Nanobody mutations against Daphnia proteasome assembly chaperone 4

A single phenylalanine is the only aromatic residue in this helical site on Daphnia proteasome assembly chaperone 4. The rest of the site mixes aliphatic and polar side chains with arginines and glutamates. The structures and binding outcomes described here come from computer prediction, not from measurement.

Target sequence: MSPIGIHQFSGKVLDKNVCFQALKLTDQLLLWIGMESDPSFKDFAVAMSTPYEKSPTTVKMLGDPSSLTSSTLASRLSKRCKKPVFVSFNISETNQELFTKIEERLLEEIMISPELF

Starting nanobody: QVQLVESGGGLVQSGDSLRLSCTASGRGQMFLRLGWYRQAPGKRRELVADISFLDFTNYADSVKGRFTISRDNTKDTVYLQMNSLKPEDTAVYYCNARGLRSSDDYWGKGTQVTVSS

A model of the two together, with the target as the first chain:
């Protein structure tokens, strides 16, 4: 049985300290993204890729239905990683610049240390 | 080394469409973001649109609703579909690729788009 991996990292993004927690399970990934000052869990979605569908199946499990960031990020990551991905994105409505920087920090970590995801 | 080859520019009339494409030479490296910038005579180079490794997109306000950026996952090619072109869109359009490191910022030679009244 493969061990559960926990990978925590952060980045200074437009004067904000954004924190990431990645929980690597046997064949799944859970990703929490939030502010160090507000470690809440308010939004949650899962996406799963199957060999029979081109796009991942996505389910919003918690949070405002009109907030799509967790669902979209889960879908995009699941498509790339070919495994189920859970995302909890807990940063209030962000502008394009802020989200772009958050995404870039996440992608940097994934590309540098893919084995931890 | 990374090379970016642009195509699709030209002279068109107001209201016409053009599709730009840019192919990145395969390096085995993943790019965090691919995009298009433009520079009109006497103006600074400005972002037109970009697309991340996870297919998140950004657009300049002046082109939202008219331009669409996309990419081909099976080829290292990024496209810019430019609809409803205006004389104000006249510029040299440059393909840009951003790698993992801040020094990994690559530019094409540019392709001229000219929109006549």
């Amino acid at each position: 049985m493969s061990p559960i991996g926990i990978h925590q990292f952060s980045g200074k993004v437009l004067d904000k300290n954004v924190c990431f927690q990645a929980l690597k399970l046997t064949d799944q990934l859970l990703l929490w993204i939030g502010m160090e000052s507000d470690p809440s869990f308010k939004d949650f979605a899962v996406a799963m890729s199957t060999p029979y569908e081109k796009s991942p199946t996505t389910v919003k499990m918690l949070g405002d239905p009109s907030s799509l960031t967790s669902s979209t990020l889960a879908s995009r990551l699941s498509k790339r990683c070919k495994k189920p991905v859970f995302v909890s994105f807990n940063i209030s409505e962000t502008n394009q610049e802020l989200f772009t920087k958050i995404e870039e920090r996440l992608l940097e970590e994934i590309m540098i240390s893919p084995e931890l995801f | 080394q990374v090379q970016l080859v642009e195509s699709g520019g030209g002279l068109v009339q107001s209201g016409d469409s053009l599709r730009l494409s840019c192919t990145a030479s395969g390096r085995g490296q993943m790019f965090l973001r691919l995009g298009w910038y433009r520079q009109a005579p006497g103006k600074r180079r400005e972002l037109v649109a970009d697309i991340s490794f996870l297919d998140f997109t950004n657009y300049a306000d002046s082109v939202k609703g008219r331009f669409t950026i996309s990419r081909d996952n099976t080829k290292d090619t990024v496209y810019l579909q430019m609809n409803s072109l205006k004389p104000e869109d006249t510029a040299v359009y440059y393909c840009n690729a951003r790698g993992l490191r801040s020094s990994d910022d690559y530019w094409g030679k540019g392709t001229q788009v000219t929109v006549s009244s």

Residues are numbered sequentially along each chain, not by an antibody scheme. Every mutation is in the nanobody and is made on the running best, initially the starting design.

Mutant 1. Asp55 in CDR2 has a backbone hydrogen bond with target Arg76. What does Asp55→Gln do? Prediction: The mutant ranks worse. That bond survives, but binder Phe53 loses its backbone bond to target Arg80. The aspartate's negative charge may suit this arginine-bearing patch better than a neutral amide.

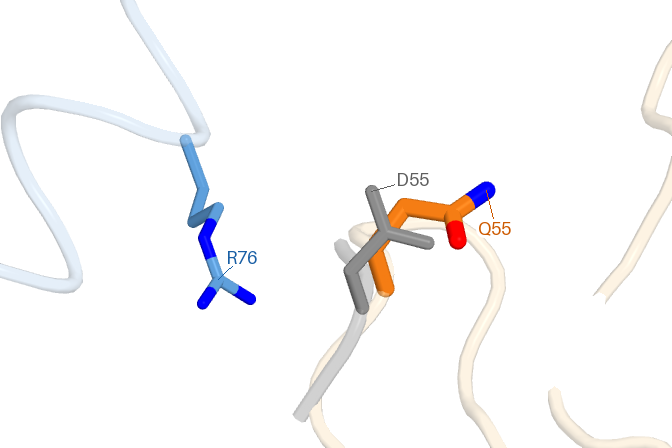
Asp55→Gln beside target Arg76, with the old side chain in gray, the new one in orange and target residues in blue. Here and below, any dashes link polar atoms that lie close in one sampled model; the text follows the consensus of the predictions, so the two can differ.

Mutant 2. In CDR2, Ser52 hydrogen-bonds to target Glu103, while Leu54 lies against target Arg76, Leu77, Arg80 and Leu107 and makes a backbone bond with Arg76. How do Ser52→Arg and Leu54→Gln fare together? Prediction: They come out far behind, with no reliable binding arrangement. Crowding at 52 or lost hydrophobic contact at 54 could each be responsible.

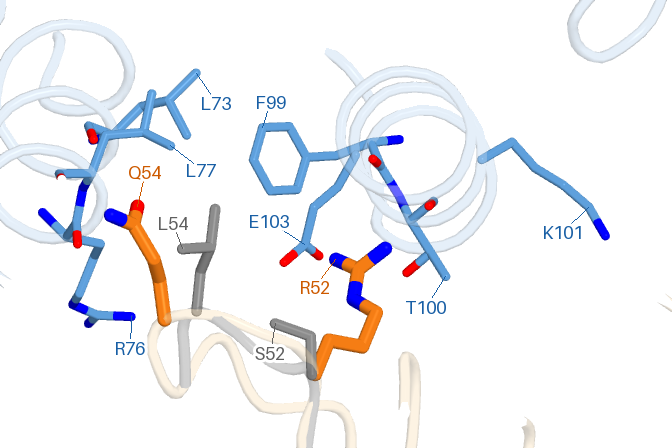
Ser52→Arg and Leu54→Gln overlaid on the earlier design's pose, near target Arg76, Leu77 and Glu103.

Mutant 3. Ser102 in CDR3 has no consistent contact with the target. What follows from Ser102→Gly? Prediction: The mutant ranks better and becomes the running best. Gly102 only grazes target Glu108, but neighboring binder Arg101 gains a backbone hydrogen bond with that glutamate. Glycine's flexibility may help the loop settle against the helix.

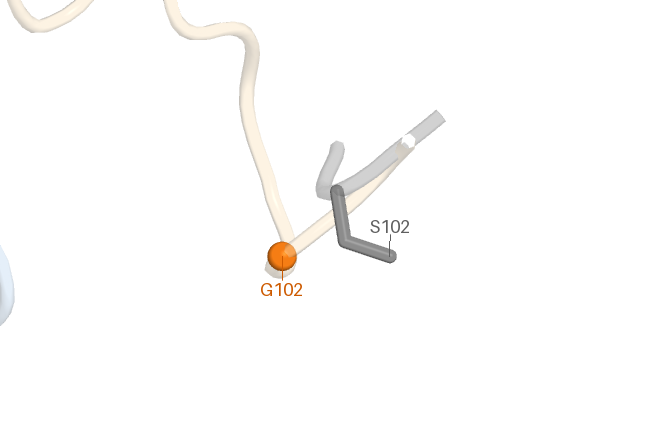
Ser102→Gly, with no target residue near enough to draw.

Mutant 4. Tyr59 in CDR2 just brushes target Gln96. How does Tyr59→Phe compare? Prediction: The two rank about level, so Tyr59 stays. Phenylalanine makes the same faint contact, suggesting that the hydroxyl adds little.

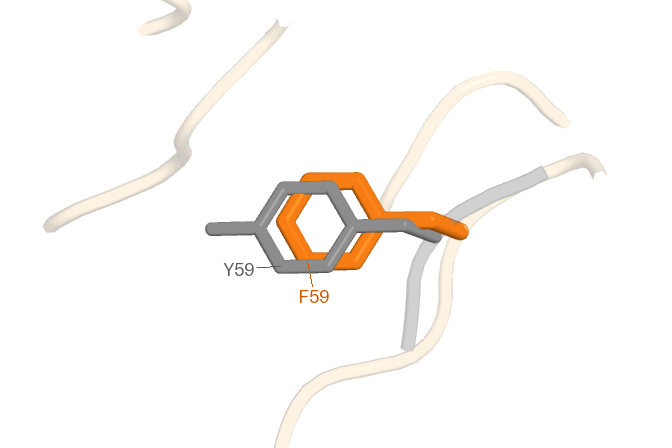
Tyr59→Phe, with no target residue within drawing range.

Mutant 5. Arg101 in CDR3 has a backbone bond with target Glu108 and rests against target Ile112. What is the effect of Arg101→Asn? Prediction: The ranking hardly moves, and arginine is retained. The Ile112 contact goes, but the hydrogen bond persists, as it can when it does not need a particular side chain.

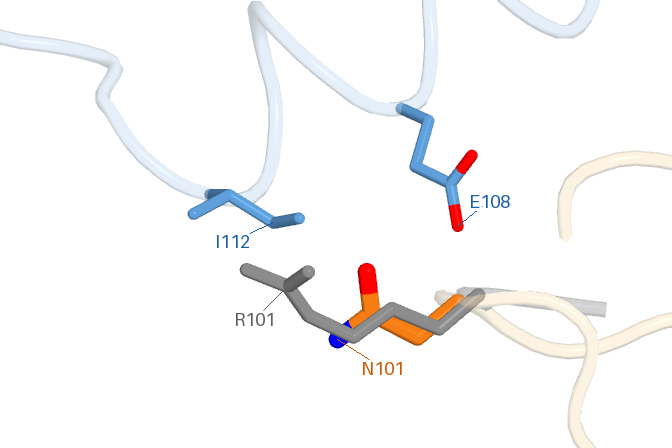
Arg101→Asn with target Glu108 and Ile112.

Mutant 6. Phe56 in CDR2 nestles among target Thr72, Leu73, Arg76, Phe99 and Glu103. What happens with Phe56→Asp? Prediction: The mutant is predicted to bind far worse, and its placement is uncertain. A short carboxylate probably cannot replace the ring against Leu73 and Phe99, and Glu103 may repel it.

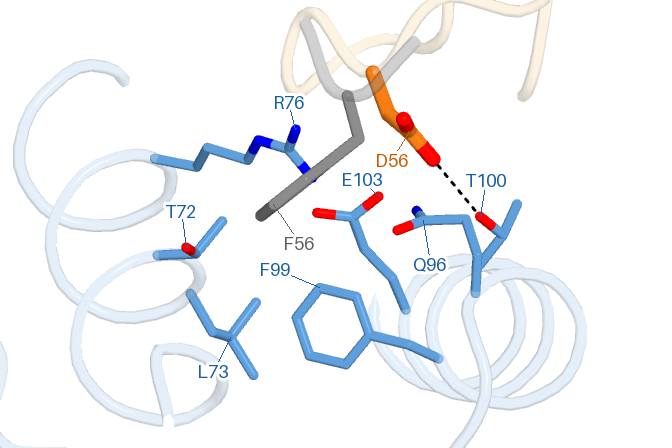
Phe56→Asp among target Thr72, Leu73, Arg76, Phe99 and Glu103.

Mutant 7. Binder Tyr59 lies at the fringe of target Gln96. How does Tyr59→Ser rank? Prediction: About the same, leaving the running best unchanged. Serine also skims Gln96, so the ring seems as dispensable as the hydroxyl.

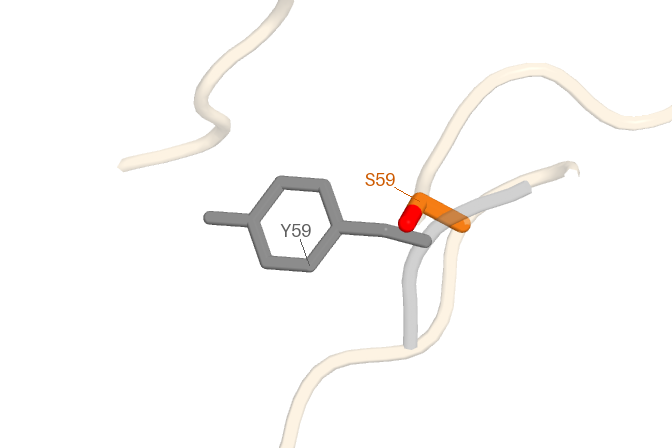
Tyr59→Ser, with no target residue close enough to appear.

Mutant 8. Arg98 in CDR3 forms a salt bridge with target Glu104. What does Arg98→Glu do? Prediction: It comes out behind. The new glutamate sits close to Glu104, so an attraction has probably become a repulsion.

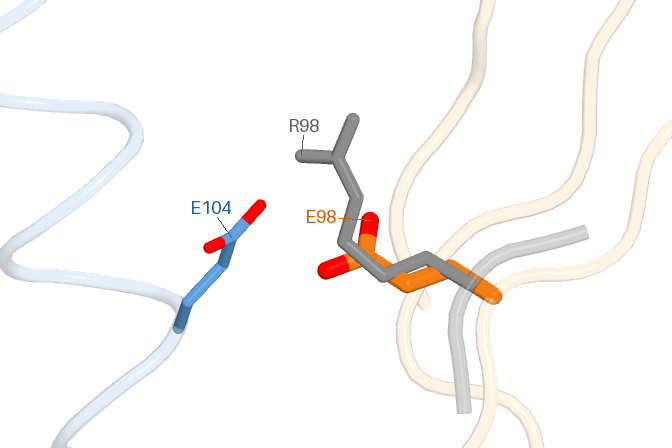
Arg98→Glu next to target Glu104.

Mutant 9. Binder Ser52 hydrogen-bonds to target Glu103. How does Ser52→Thr fare? Prediction: It ranks far worse. Threonine keeps the bond and presses against Glu103, while binder Arg33 loses its salt bridge to that residue. The added methyl group seems to crowd a tight polar arrangement.

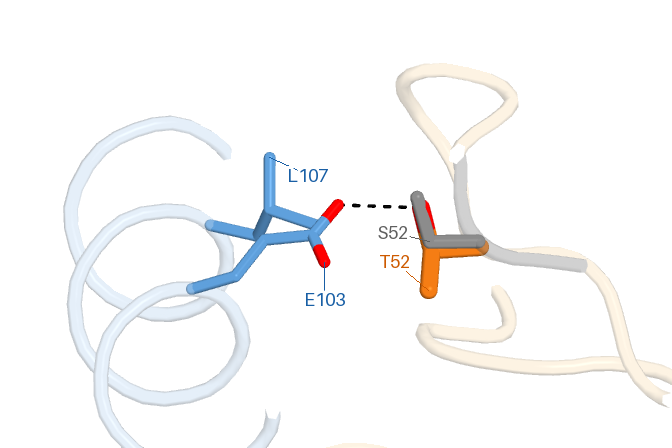
Ser52→Thr with target Glu103 and Leu107.

Mutant 10. Phe53 in CDR2 contacts target Arg80, Leu107 and Met111 and has a backbone bond with Arg80. What follows from Phe53→Ala? Prediction: The mutant comes out ahead and is the new running best. Ala53 touches only Leu107, binder Leu32 leaves Met111, and framework Arg71 is no longer near the like-charged Arg80. Less repulsion may help, but mutant 1 also separates those arginines and ranks worse, so the contacts do not fully explain the gain.

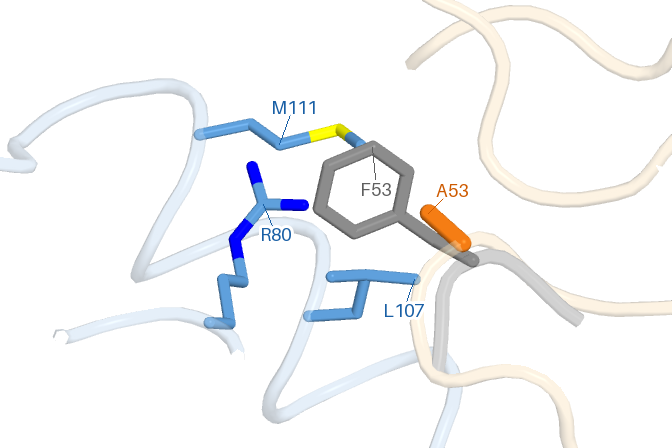
Phe53→Ala with target Arg80, Leu107 and Met111.

Mutant 11. Met30 in CDR1 leans on target Met111, and binder Ser52 bonds to target Glu103. How do Met30→Leu and Ser52→Phe compare with the running best? Prediction: The pair ranks far worse, and no dependable complex emerges. Since even threonine is poorly tolerated at 52, the ring is the likelier cause, though neither mutation is tested alone.

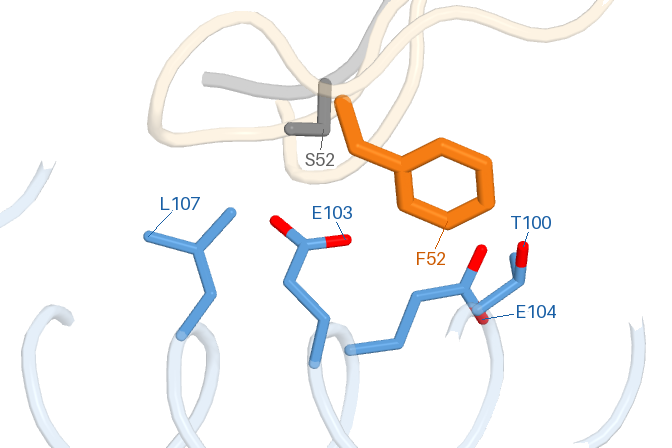
Ser52→Phe overlaid on the earlier design's pose, near target Thr100, Glu103, Glu104 and Leu107.

Mutant 12. The hydroxyl of binder Ser52 can donate a hydrogen bond to target Glu103. What happens with Ser52→Gly? Prediction: The mutant comes out roughly even, and serine stays. Gly52 has only marginal contact with Glu103, but binder Leu54 gains a backbone bond to it. Small size appears to matter more here than the hydroxyl.

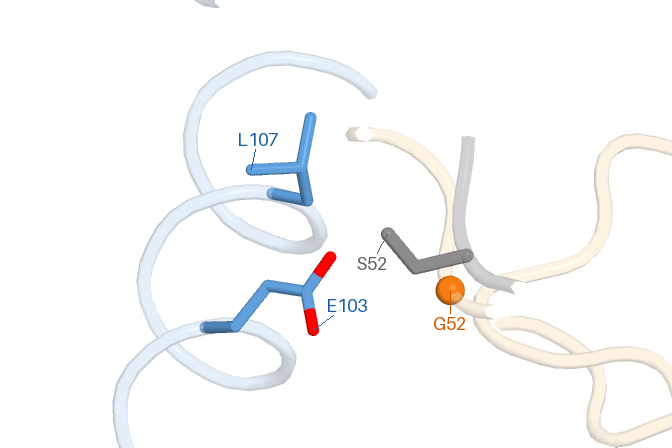
Ser52→Gly with target Glu103 and Leu107.

Mutant 13. Phe31 in CDR1 only grazes target Met111. What is the effect of Phe31→Met? Prediction: There is little change in rank, and the mutation is not kept. Met31 is equally peripheral, and binder Met30 loses its contact with Met111 at no evident cost.

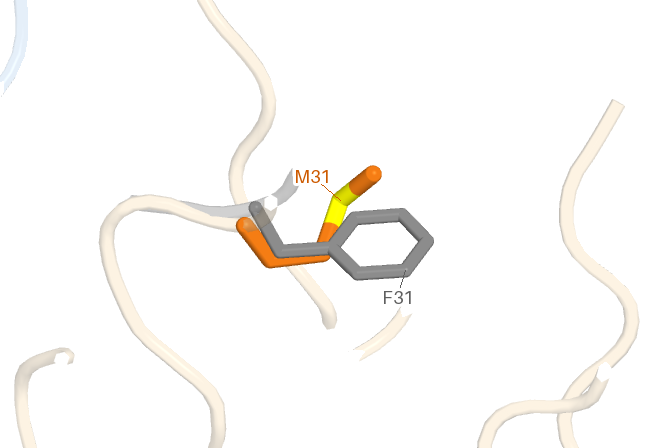
Phe31→Met, with no target residue near enough to show.

Mutant 14. The ring of binder Phe56 sits against target Thr72, Leu73, Arg76, Phe99 and Glu103. How does Phe56→Arg do? Prediction: It falls far behind. Arginine still touches Arg76, Phe99 and Glu103 and hydrogen-bonds to target Thr100, but it gives up Thr72 and Leu73 and puts positive charge beside Arg76. Binder Leu54 and Asp55 lose their backbone bonds with Arg76. Taken with the aspartate result, this suggests a pocket that prefers an uncharged, hydrophobic occupant.

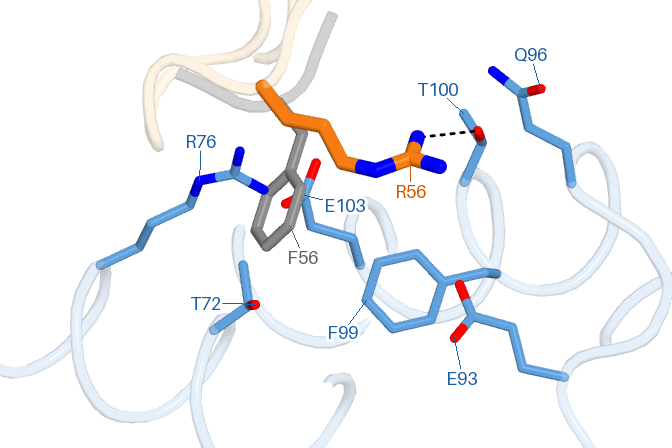
Phe56→Arg among target Thr72, Arg76, Phe99, Thr100 and Glu103.

Mutant 15. Binder Leu54 contacts target Arg76, Leu77, Arg80, Glu103 and Leu107. Binder Arg98 pairs with target Glu104 and lies near target Lys101. What do Leu54→Asn and Arg98→Lys do together? Prediction: The mutant is predicted to bind far worse, with no well-defined position on the target. Lysine preserves the charge, so suspicion falls on the polar asparagine, but the pair cannot be separated.

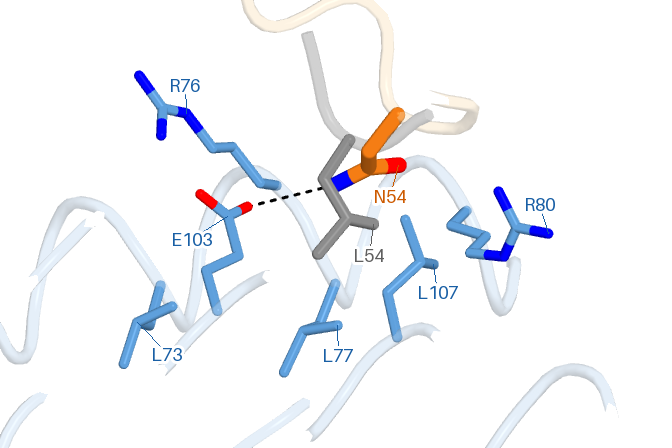
Leu54→Asn among target Arg76, Leu77, Arg80, Glu103 and Leu107.

Mutant 16. Binder Leu54 sits between target Leu77 and Leu107 and alongside target Arg76 and Arg80. What follows from Leu54→Ala? Prediction: It ranks far worse, and the docking is unreliable. Alanine is nonpolar but probably too short to fill the space between the helices.

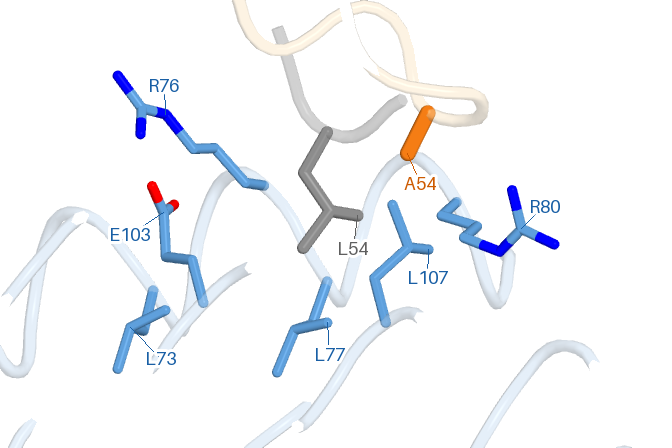
Leu54→Ala among target Leu73, Arg76, Leu77, Arg80 and Leu107.

Mutant 17. The same binder leucine meets target Leu77, Leu107 and the nearby arginines. How does Leu54→His fare? Prediction: This mutant also comes out far behind, without a trustworthy placement. Histidine has bulk but is flat and polar, so the pocket seems to need both size and aliphatic character.

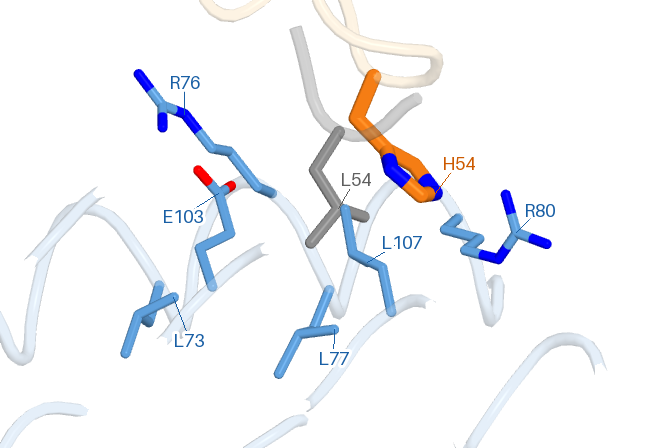
Leu54→His among target Leu73, Arg76, Leu77, Arg80 and Leu107.

Mutant 18. Leu32 in CDR1 touches target Leu107 and Glu108, and Leu100 in CDR3 touches target Glu108 and Met111. How do Leu32→Ile and Leu100→Pro rank together? Prediction: They rank better, and both enter the running best. Ile32 meets Glu104, Leu107 and Met111, and Pro100 meets Met111 and Ile112, while binder Arg101 loses its backbone bond with Glu108. Both now lie more on the helix's hydrophobic residues and away from Glu108, which may explain the gain, but neither can be credited alone.

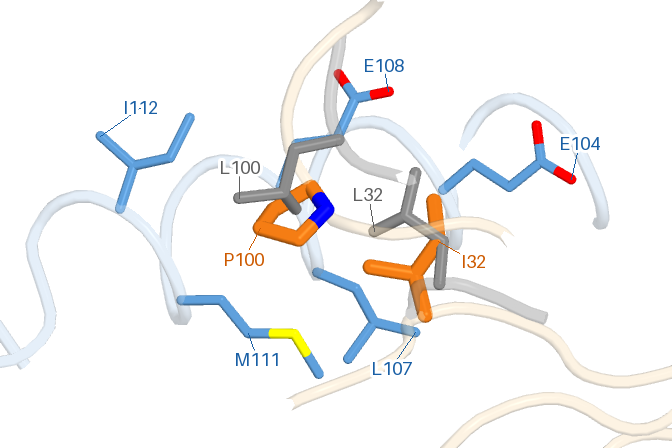
Leu32→Ile and Leu100→Pro along target Glu104, Leu107, Glu108, Met111 and Ile112.

Mutant 19. In CDR1, Gln29 has no lasting target contact and Met30 rests on target Met111. What is the effect of Gln29→Ser with Met30→Asn? Prediction: The mutant ranks about level and is not carried forward. Ser29 stays clear of the target, Asn30 still touches Met111, and binder Arg33 adds close contact with target Glu104. This edge of the interface seems tolerant.

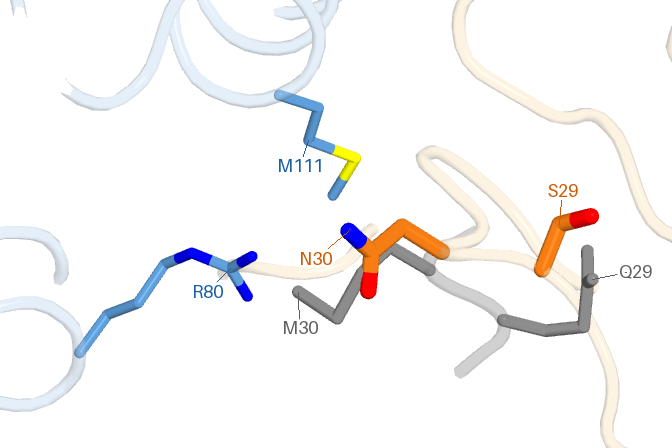
Gln29→Ser and Met30→Asn with target Arg80 and Met111.

The best design overall is mutant 18, which carries Leu32→Ile, Phe53→Ala, Leu100→Pro and Ser102→Gly. It ranks far better than the start, and its interface is predicted with confidence.

Final nanobody: QVQLVESGGGLVQSGDSLRLSCTASGRGQMFIRLGWYRQAPGKRRELVADISALDFTNYADSVKGRFTISRDNTKDTVYLQMNSLKPEDTAVYYCNARGPRGSDDYWGKGTQVTVSS

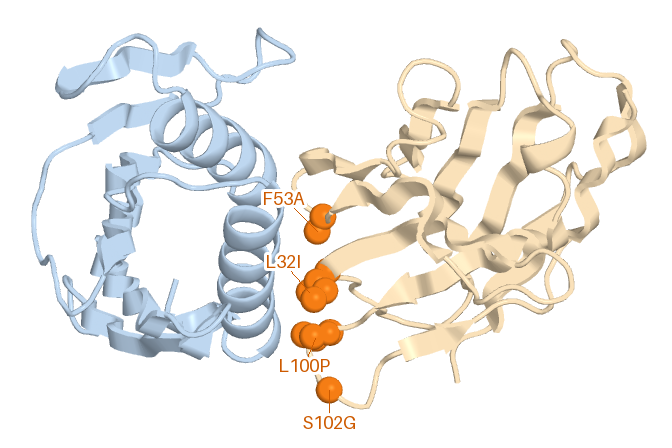
The whole final complex, with the target in pale blue, the binder in pale orange and side chains that differ from the start as orange spheres.

The predictions favor a binder anchored by two hydrophobic CDR2 side chains: leucine at 54, against target Leu77 and Leu107, and phenylalanine at 56, against target Leu73 and Phe99. Beside them, they prefer a very small residue at 52 facing target Glu103, alanine over phenylalanine at 53, and aspartate over glutamine at 55 near target Arg76.

They also favor positive charge opposite the target's glutamates. In the final model, binder Arg33 pairs with Glu103 and Glu104, and binder Arg98 with Glu104 and Glu108. Binder Asn58 adds hydrogen bonds to target Gln96 and Thr100, though it is never varied. The stretch of target Leu107, Met111 and Ile112 is best served by binder Ile32 and Pro100 together, with glycine at 102 in the CDR3 loop. Binder positions 29, 30, 31, 59 and 101 tolerate some change.

What the predictions advise against is anything larger than serine at 52, a short or polar residue at 54, a charge at 56, and an acidic residue at 98.